The starting design was a 63-residue helical minibinder directed at a carrier domain-containing protein from Actinomycetes.

Target sequence: MTLSEFPSAGFTLADLLRLLSESAGVPEGIDLEADDVVDTPFYRLGYDSLALLQVTGRLKREYGLMLPDTIVADAPTPRALLTVIAHARAA

Starting design: SPEEEAARRLVEANPPSLIIYLLDGLLIRADYLREQGKTRKYNKTMRKFELIDEAFKAYVAAQ

Co-folded model of the target and the binder:
Amino acid sequence: MTLSEFPSAGFTLADLLRLLSESAGVPEGIDLEADDVVDTPFYRLGYDSLALLQVTGRLKREYGLMLPDTIVADAPTPRALLTVIAHARAA
Amino acid sequence: SPEEEAARRLVEANPPSLIIYLLDGLLIRADYLREQGKTRKYNKTMRKFELIDEAFKAYVAAQ
């Protein structure tokens, strides 16, 4: 809980949803704890491409990830984005 | 306006290819909202699109 605390494991769905909620708020009428969230397109979850830009910008700054410019178009679901993040962390 | 200035800053801070993807993503969400009958959220999304699109056109014209 201090400034020196770092994640000890990989980047998870919970981490992604936290960043989205912090950057763009919790969408009205959407259950982010539902089982199918990981495979639901962001635009159905109430997150537009601006929210994705904000989150990917934070990922670059806070995690040092080299994310491609096309990620906003190429990662339409949380699962797709998490996959890209995992790949970028391994490279 | 503050909204217009924010849009201008956004366009200036990002590669043009990313702005194009951003604009397309806003239209995809707007189309979904229209299909769902969510008019208020549709209008809000289209307002974002219009602000960024206008800023992008101005940026391109200034190059």
């Amino acid at each position: 809980m201090t400034l020196s605390e770092f994640p000890s494991a990989g980047f998870t769905l919970a981490d992604l949803l936290r960043l989205l909620s912090e950057s763009a708020g919790v969408p009205e009428g959407i259950d982010l704890e539902a089982d199918d969230v990981v495979d639901t397109p962001f635009y159905r979850l109430g997150y537009d491409s601006l929210a994705l830009l904000q989150v990917t910008g934070r990922l670059k700054r806070e995690y040092g990830l080299m994310l491609p410019d096309t990620i906003v178009a190429d990662a339409p679901t949380p699962r797709a984005l998490l996959t890209v993040i995992a790949h970028a962390r391994a490279a | 306006s503050p909204e217009e200035e924010a849009a201008r800053r956004l366009v200036e801070a990002n590669p043009p290819s990313l702005i194009i993807y951003l604009l397309d993503g806003l239209l995809i969400r707007a189309d979904y909202l229209r299909e769902q009958g969510k008019t208020r959220k549709y209008n809000k999304t289209m307002r974002k699109f219009e602000l960024i699109d206008e800023a992008f056109k101005a940026y391109v014209a200034a190059q």

All structures and binding effects described here were computed, not measured.

The binder met the target mainly through helix 2. Its Leu18 and Tyr21 rested on target Val72 and Ala73, respectively, while its Leu22 lay against target Ser49 and Leu53 and made a backbone hydrogen bond to that serine. Further along, binder Leu26, Ile28, Arg29 and Tyr32 covered a patch formed by target Tyr43, Arg44, Gly46 and Asp48. From helix 3, Lys48 formed a salt bridge with target Asp48, and Ile52 leaned on target Leu50.

## Round 1: S17R

The S17R variant looked like a better binder in the predictions than the starting design, and became the parent sequence. Ser17, in binder helix 2, had made no steady contact, whereas arginine just reached target Asp69. A long, positive side chain near this acidic loop residue may have added some attraction, although direct contact was minimal.

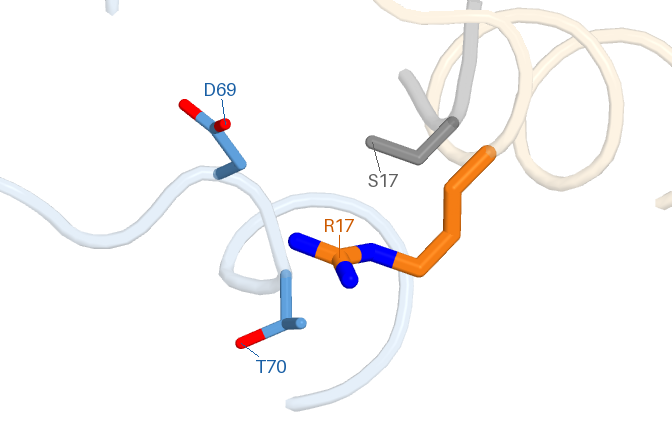
S17R is shown beside target Asp69 and Thr70, with the old side chain gray, the new one orange and target residues blue. Only one of the repeated predictions is pictured each time, with dashes for its possible hydrogen bonds; a bond that most other predictions lack is treated as absent in the text.

## Round 2: Y21D

Per the model, binding after Y21D moved sharply downward. In the parent sequence, this helix 2 tyrosine lay against target Thr70 and Ala73; with aspartate, the binder could not be placed reliably. A negative charge may have been costly here, since it would have to shed water and sit near the loop bearing target Asp69.

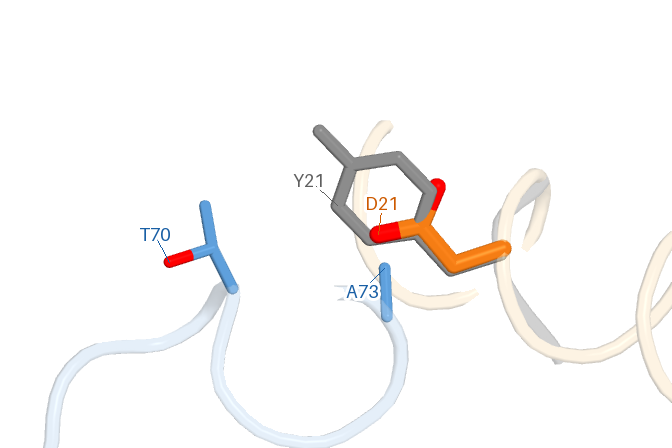
Y21D is overlaid on the parent's pose, with target Thr70 and Ala73.

## Round 3: L22N

Variant L22N was predicted to be strongly affinity-lowering. Binder Leu22 had nestled against target Ser49 and Leu53 from the middle of helix 2, and the asparagine variant had no dependable bound arrangement. Asparagine could in principle make the same backbone hydrogen bond, so lost nonpolar packing seemed the likelier cause.

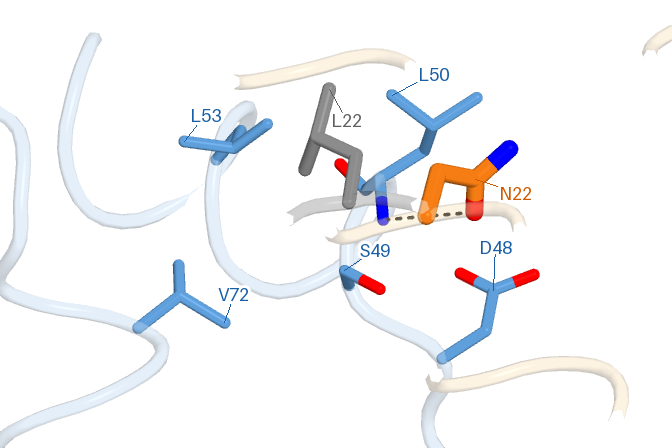
L22N is shown among target Asp48, Ser49, Leu50, Leu53 and Val72.

## Round 4: I28V

For I28V, computed binding was on par with that of the parent sequence, which was retained. Isoleucine and valine both rested against target Tyr43 from helix 2. Both are branched and nonpolar, and the extra carbon of isoleucine apparently contributed little.

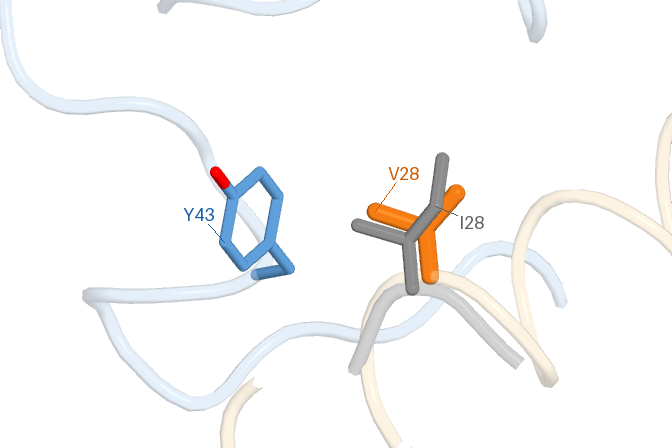
I28V is shown next to target Tyr43.

## Round 5: I28W

The I28W variant looked like a far worse binder in the model than the parent sequence. Where isoleucine had fitted against target Tyr43, tryptophan left the binder's placement uncertain. Since valine had been tolerated, the space probably suited a compact side chain and could not take a large double ring.

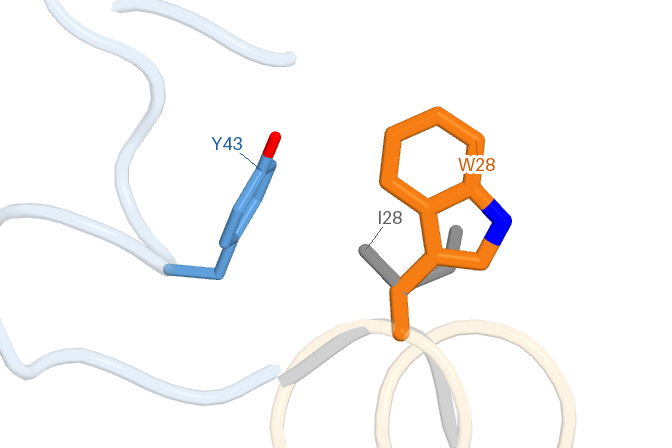
I28W is overlaid on the parent's pose, with target Tyr43.

## Round 6: L10M

After L10M, modelled binding fell steeply. Leu10, in binder helix 1, had only grazed target Leu50 and Leu53, yet methionine yielded no trustworthy complex. Those faint contacts did not explain so large an effect from exchanging one nonpolar side chain for another.

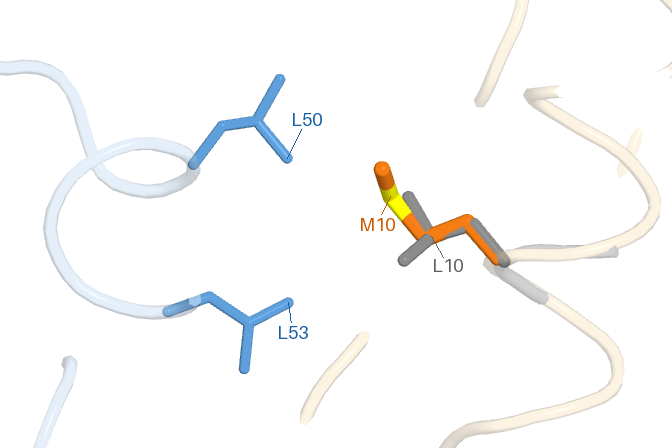
L10M is overlaid on the parent's pose, with target Leu50 and Leu53.

## Round 7: Y32M

Y32M was computed to lower affinity greatly. Binder Tyr32, late in helix 2, had lain against target Tyr43 and Arg44, and no reliable binding position emerged with methionine. An aromatic ring offers a broad, flat surface to such neighbours, which a flexible chain probably could not replace.

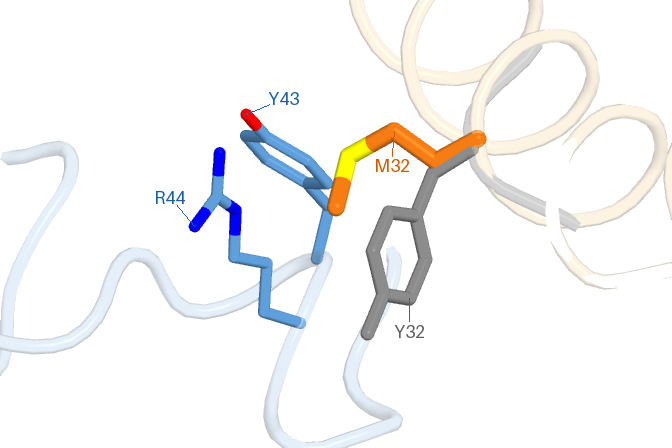
Y32M is overlaid on the parent's pose, with target Tyr43 and Arg44.

## Round 8: L18A

The predicted binding of L18A was stronger than that of the parent sequence, and the edit was carried forward with S17R. Leucine at this helix 2 position had rested on target Val72, whereas alanine only brushed target Asp69.

Contacts also shifted elsewhere. Binder Leu10 and Leu22 settled against target Leu50, and binder Pro15 against target Asp69. Meanwhile, binder Leu22 lost its packing with target Leu53, and binder Ile52 with target Leu50. The smaller side chain may have let the whole binder seat itself more favorably.

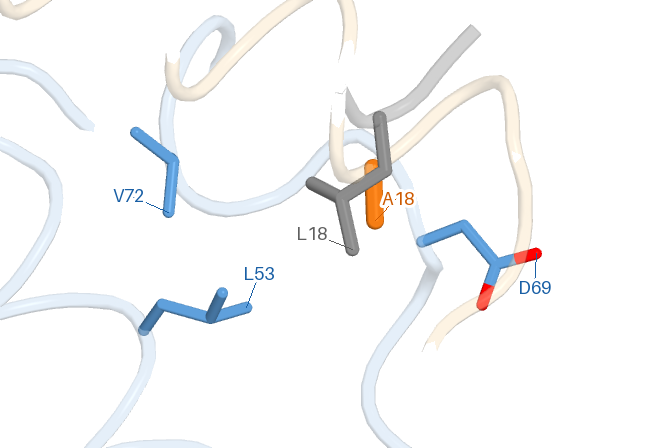
L18A is shown with target Leu53, Asp69 and Val72.

## Round 9: G25N

In the predictions, G25N looked like a much poorer binder than the new parent sequence. Gly25, in binder helix 2, had just skimmed target Ser49, and the variant could not be positioned with confidence. Glycine lets a helix approach another surface closely, so asparagine probably crowded the site.

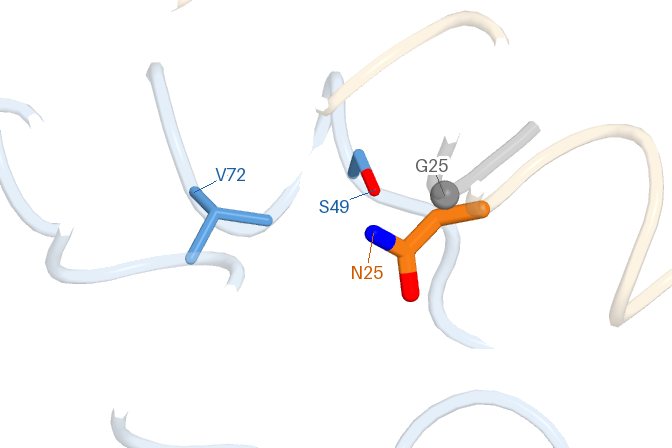
G25N is shown with target Ser49 and Val72.

## Round 10: N14S

Per the model, N14S moved binding far downward. Asn14, in the binder loop before helix 2, had made only glancing contact with target Leu53, and serine left the bound structure unresolved. That contact hardly accounted for the loss, although asparagine may have helped shape the loop.

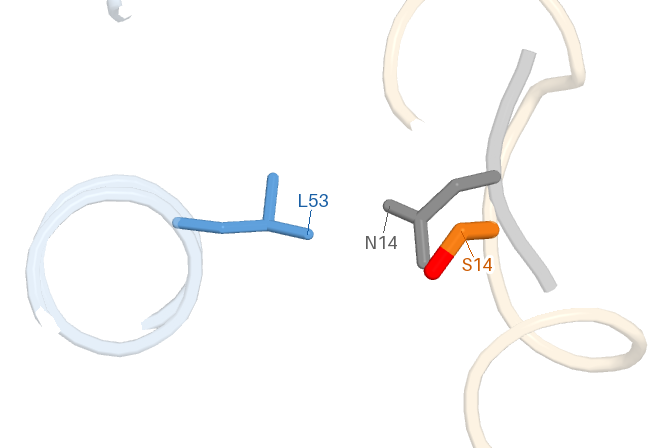
N14S is shown beside target Leu53.

## Round 11: Y32V

Variant Y32V was predicted to be severely affinity-lowering. Valine scarcely reached target Tyr43 and Arg44, both of which the binder's tyrosine had lain against. Together with the methionine result, this suggested that nonpolar character alone was insufficient and that tyrosine's size and shape mattered.

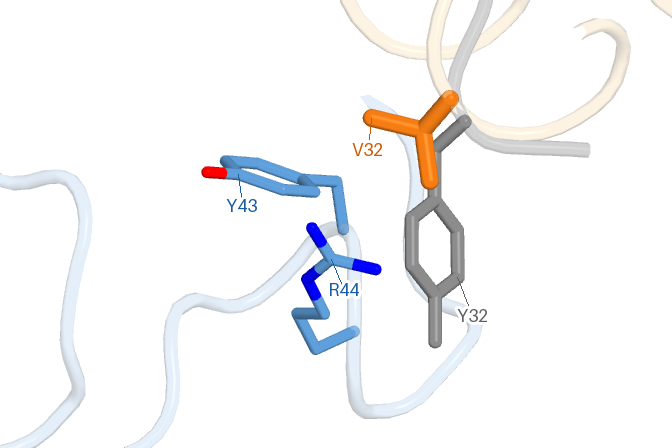
Y32V is shown with target Tyr43 and Arg44.

## Round 12: R29I

For R29I, computed binding was far weaker than that of the parent sequence. From helix 2, Arg29 had hydrogen-bonded to the backbone of target Tyr43 and stretched along target Tyr43, Gly46 and Asp48. Isoleucine gave no credible complex, plausibly because it lacked arginine's reach, side-chain hydrogen-bond donors and positive charge beside the aspartate.

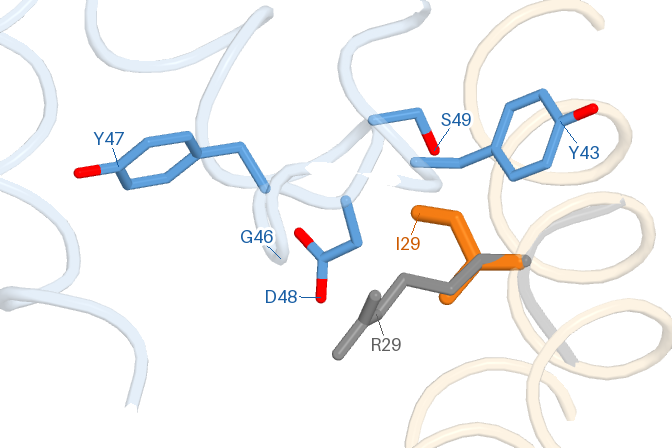
R29I is overlaid on the parent's pose, with target Tyr43, Gly46, Tyr47, Asp48 and Ser49.

## Round 13: P15Y

The P15Y variant looked like a worse binder in the model than the parent sequence. Both residues met target Asp69 from the binder's loop, so the contacts offered no explanation. Proline's restricted backbone may have helped hold the turn into helix 2.

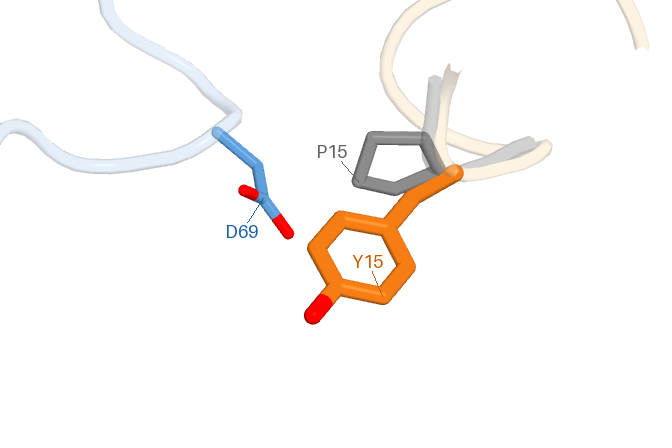
P15Y is shown next to target Asp69.

## Round 14: G25S

With G25S, modelled binding dropped sharply. The light touch of binder Gly25 on target Ser49 gave way to an uncertain placement, as it had with asparagine. That even serine was so costly suggested there was little room for any side chain.

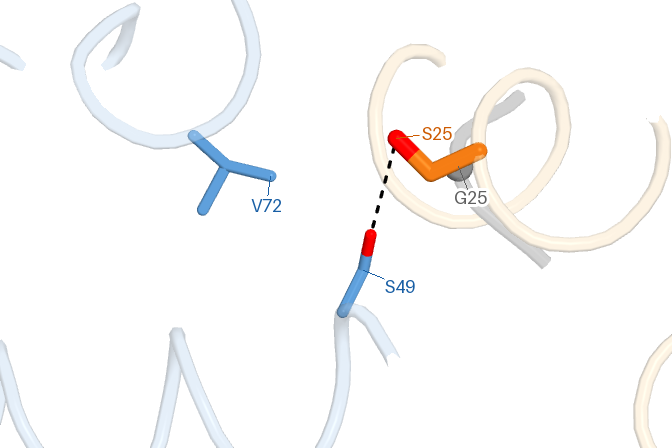
G25S is shown with target Ser49 and Val72.

## Round 15: N14H

N14H was computed to be affinity-lowering. Histidine sat against target Leu53, which the binder's asparagine had only grazed, so fuller contact did not improve the prediction. With both a smaller and a larger replacement disfavored, the loop may have depended on asparagine's particular geometry.

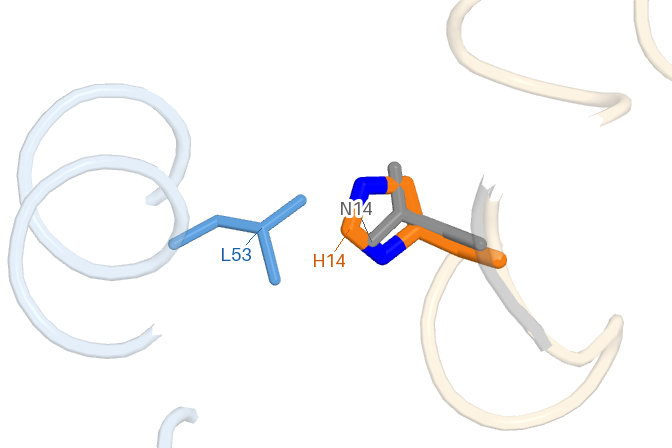
N14H is shown beside target Leu53.

## Round 16: K48G

The expected binding of K48G was much weaker than that of the parent sequence. The edit removed the helix 3 lysine that paired with target Asp48, and the binder no longer had a well-defined position. Loss of the salt bridge was a likely cause, though glycine could also have loosened the helix.

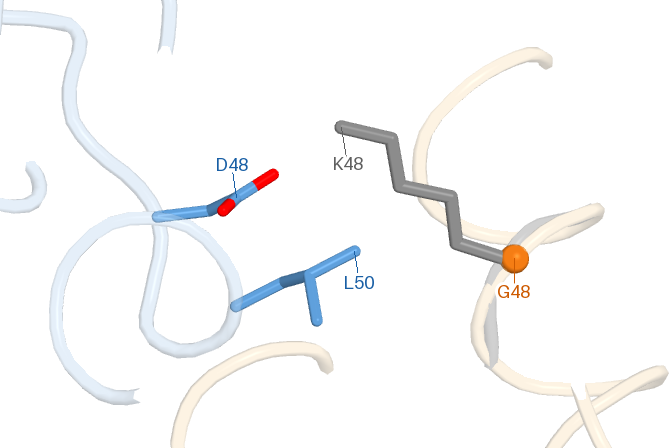
K48G is overlaid on the parent's pose, with target Asp48 and Leu50.

## Round 17: A18S

A18S looked like neither a better nor a worse binder in the predictions, so alanine stayed. Serine replaced a marginal contact with target Asp69 by a hydrogen bond to that residue's backbone. The bond may only have repaid the cost of stripping water from the hydroxyl, leaving either small side chain acceptable.

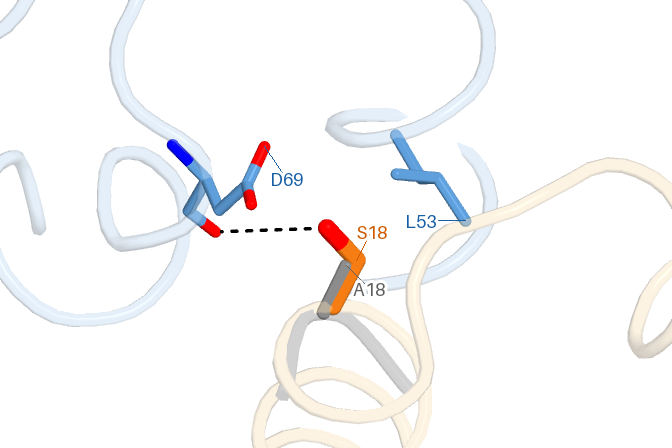
A18S is shown with target Leu53 and Asp69.

## Round 18: Y21A

Per the model, binding after Y21A moved far upward, and the edit joined S17R/L18A in the parent sequence. The binder's tyrosine had pressed against target Thr70 and Ala73, whereas alanine lightly skimmed those residues and target Val72. The ring may have obstructed a comfortable fit. This also suggested that Y21D had suffered from introducing aspartate rather than from removing tyrosine.

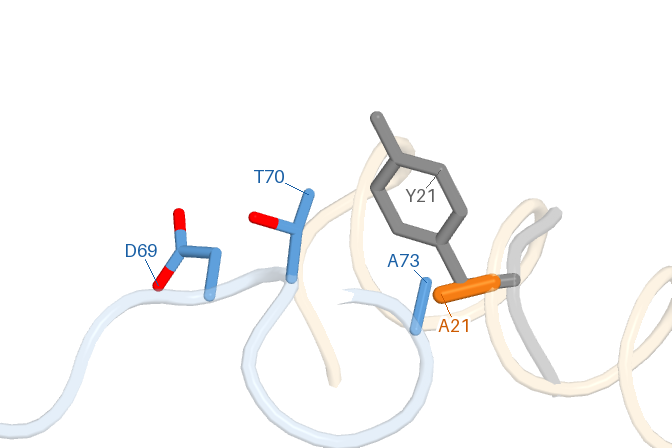
Y21A is shown with target Asp69, Thr70 and Ala73.

## Round 19: R17H

Variant R17H was predicted to reduce affinity greatly and was not kept. Binder Arg17 by then lay along target Thr70, while histidine met target Asp69 instead. Shorter and mostly uncharged, histidine probably lacked the reach and charge that suited this acidic loop, as had the original serine.

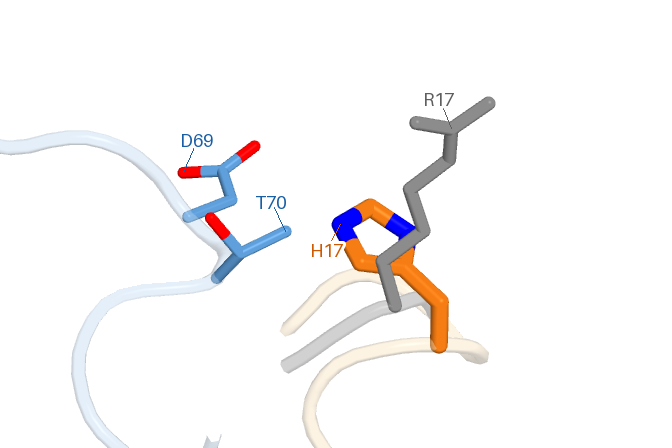
R17H is shown with target Asp69 and Thr70.

## The resulting design

The best design overall was S17R/L18A/Y21A, with a confidently modelled interface and far better predicted binding than the start.

Final sequence: SPEEEAARRLVEANPPRAIIALLDGLLIRADYLREQGKTRKYNKTMRKFELIDEAFKAYVAAQ

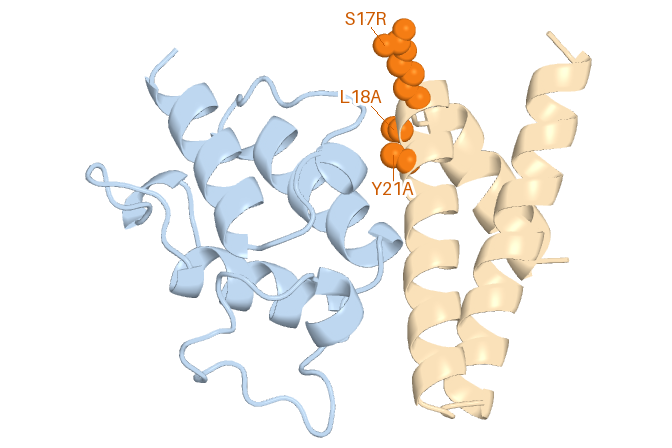
The whole final complex is shown with the target pale blue, the binder pale orange and side chains that differ from the start as orange spheres.

The predictions favored an interface carried by binder helix 2, with nonpolar Leu22 against target Ser49 and Leu50, a compact isoleucine or valine at position 28 against target Tyr43, and aromatic Tyr32 across target Tyr43 and Arg44. Around target Asp48 they favored two positive binder residues: Arg29, which also bonded to the backbone of target Tyr43, and Lys48. Binder Leu26 contacted target Asp48 and Ser49 but was never varied.

Facing target Asp69 through Ala73, the preferred binder residues were arginine at 17, alanine or serine at 18, and alanine at 21. The predictions also favored retaining binder Leu10, Asn14, Pro15 and Gly25, however modest their contacts appeared. They weighed against bulky binder side chains at 18, 21 and 28, aspartate at 21, a polar replacement such as asparagine at 22, and even a small side chain at 25.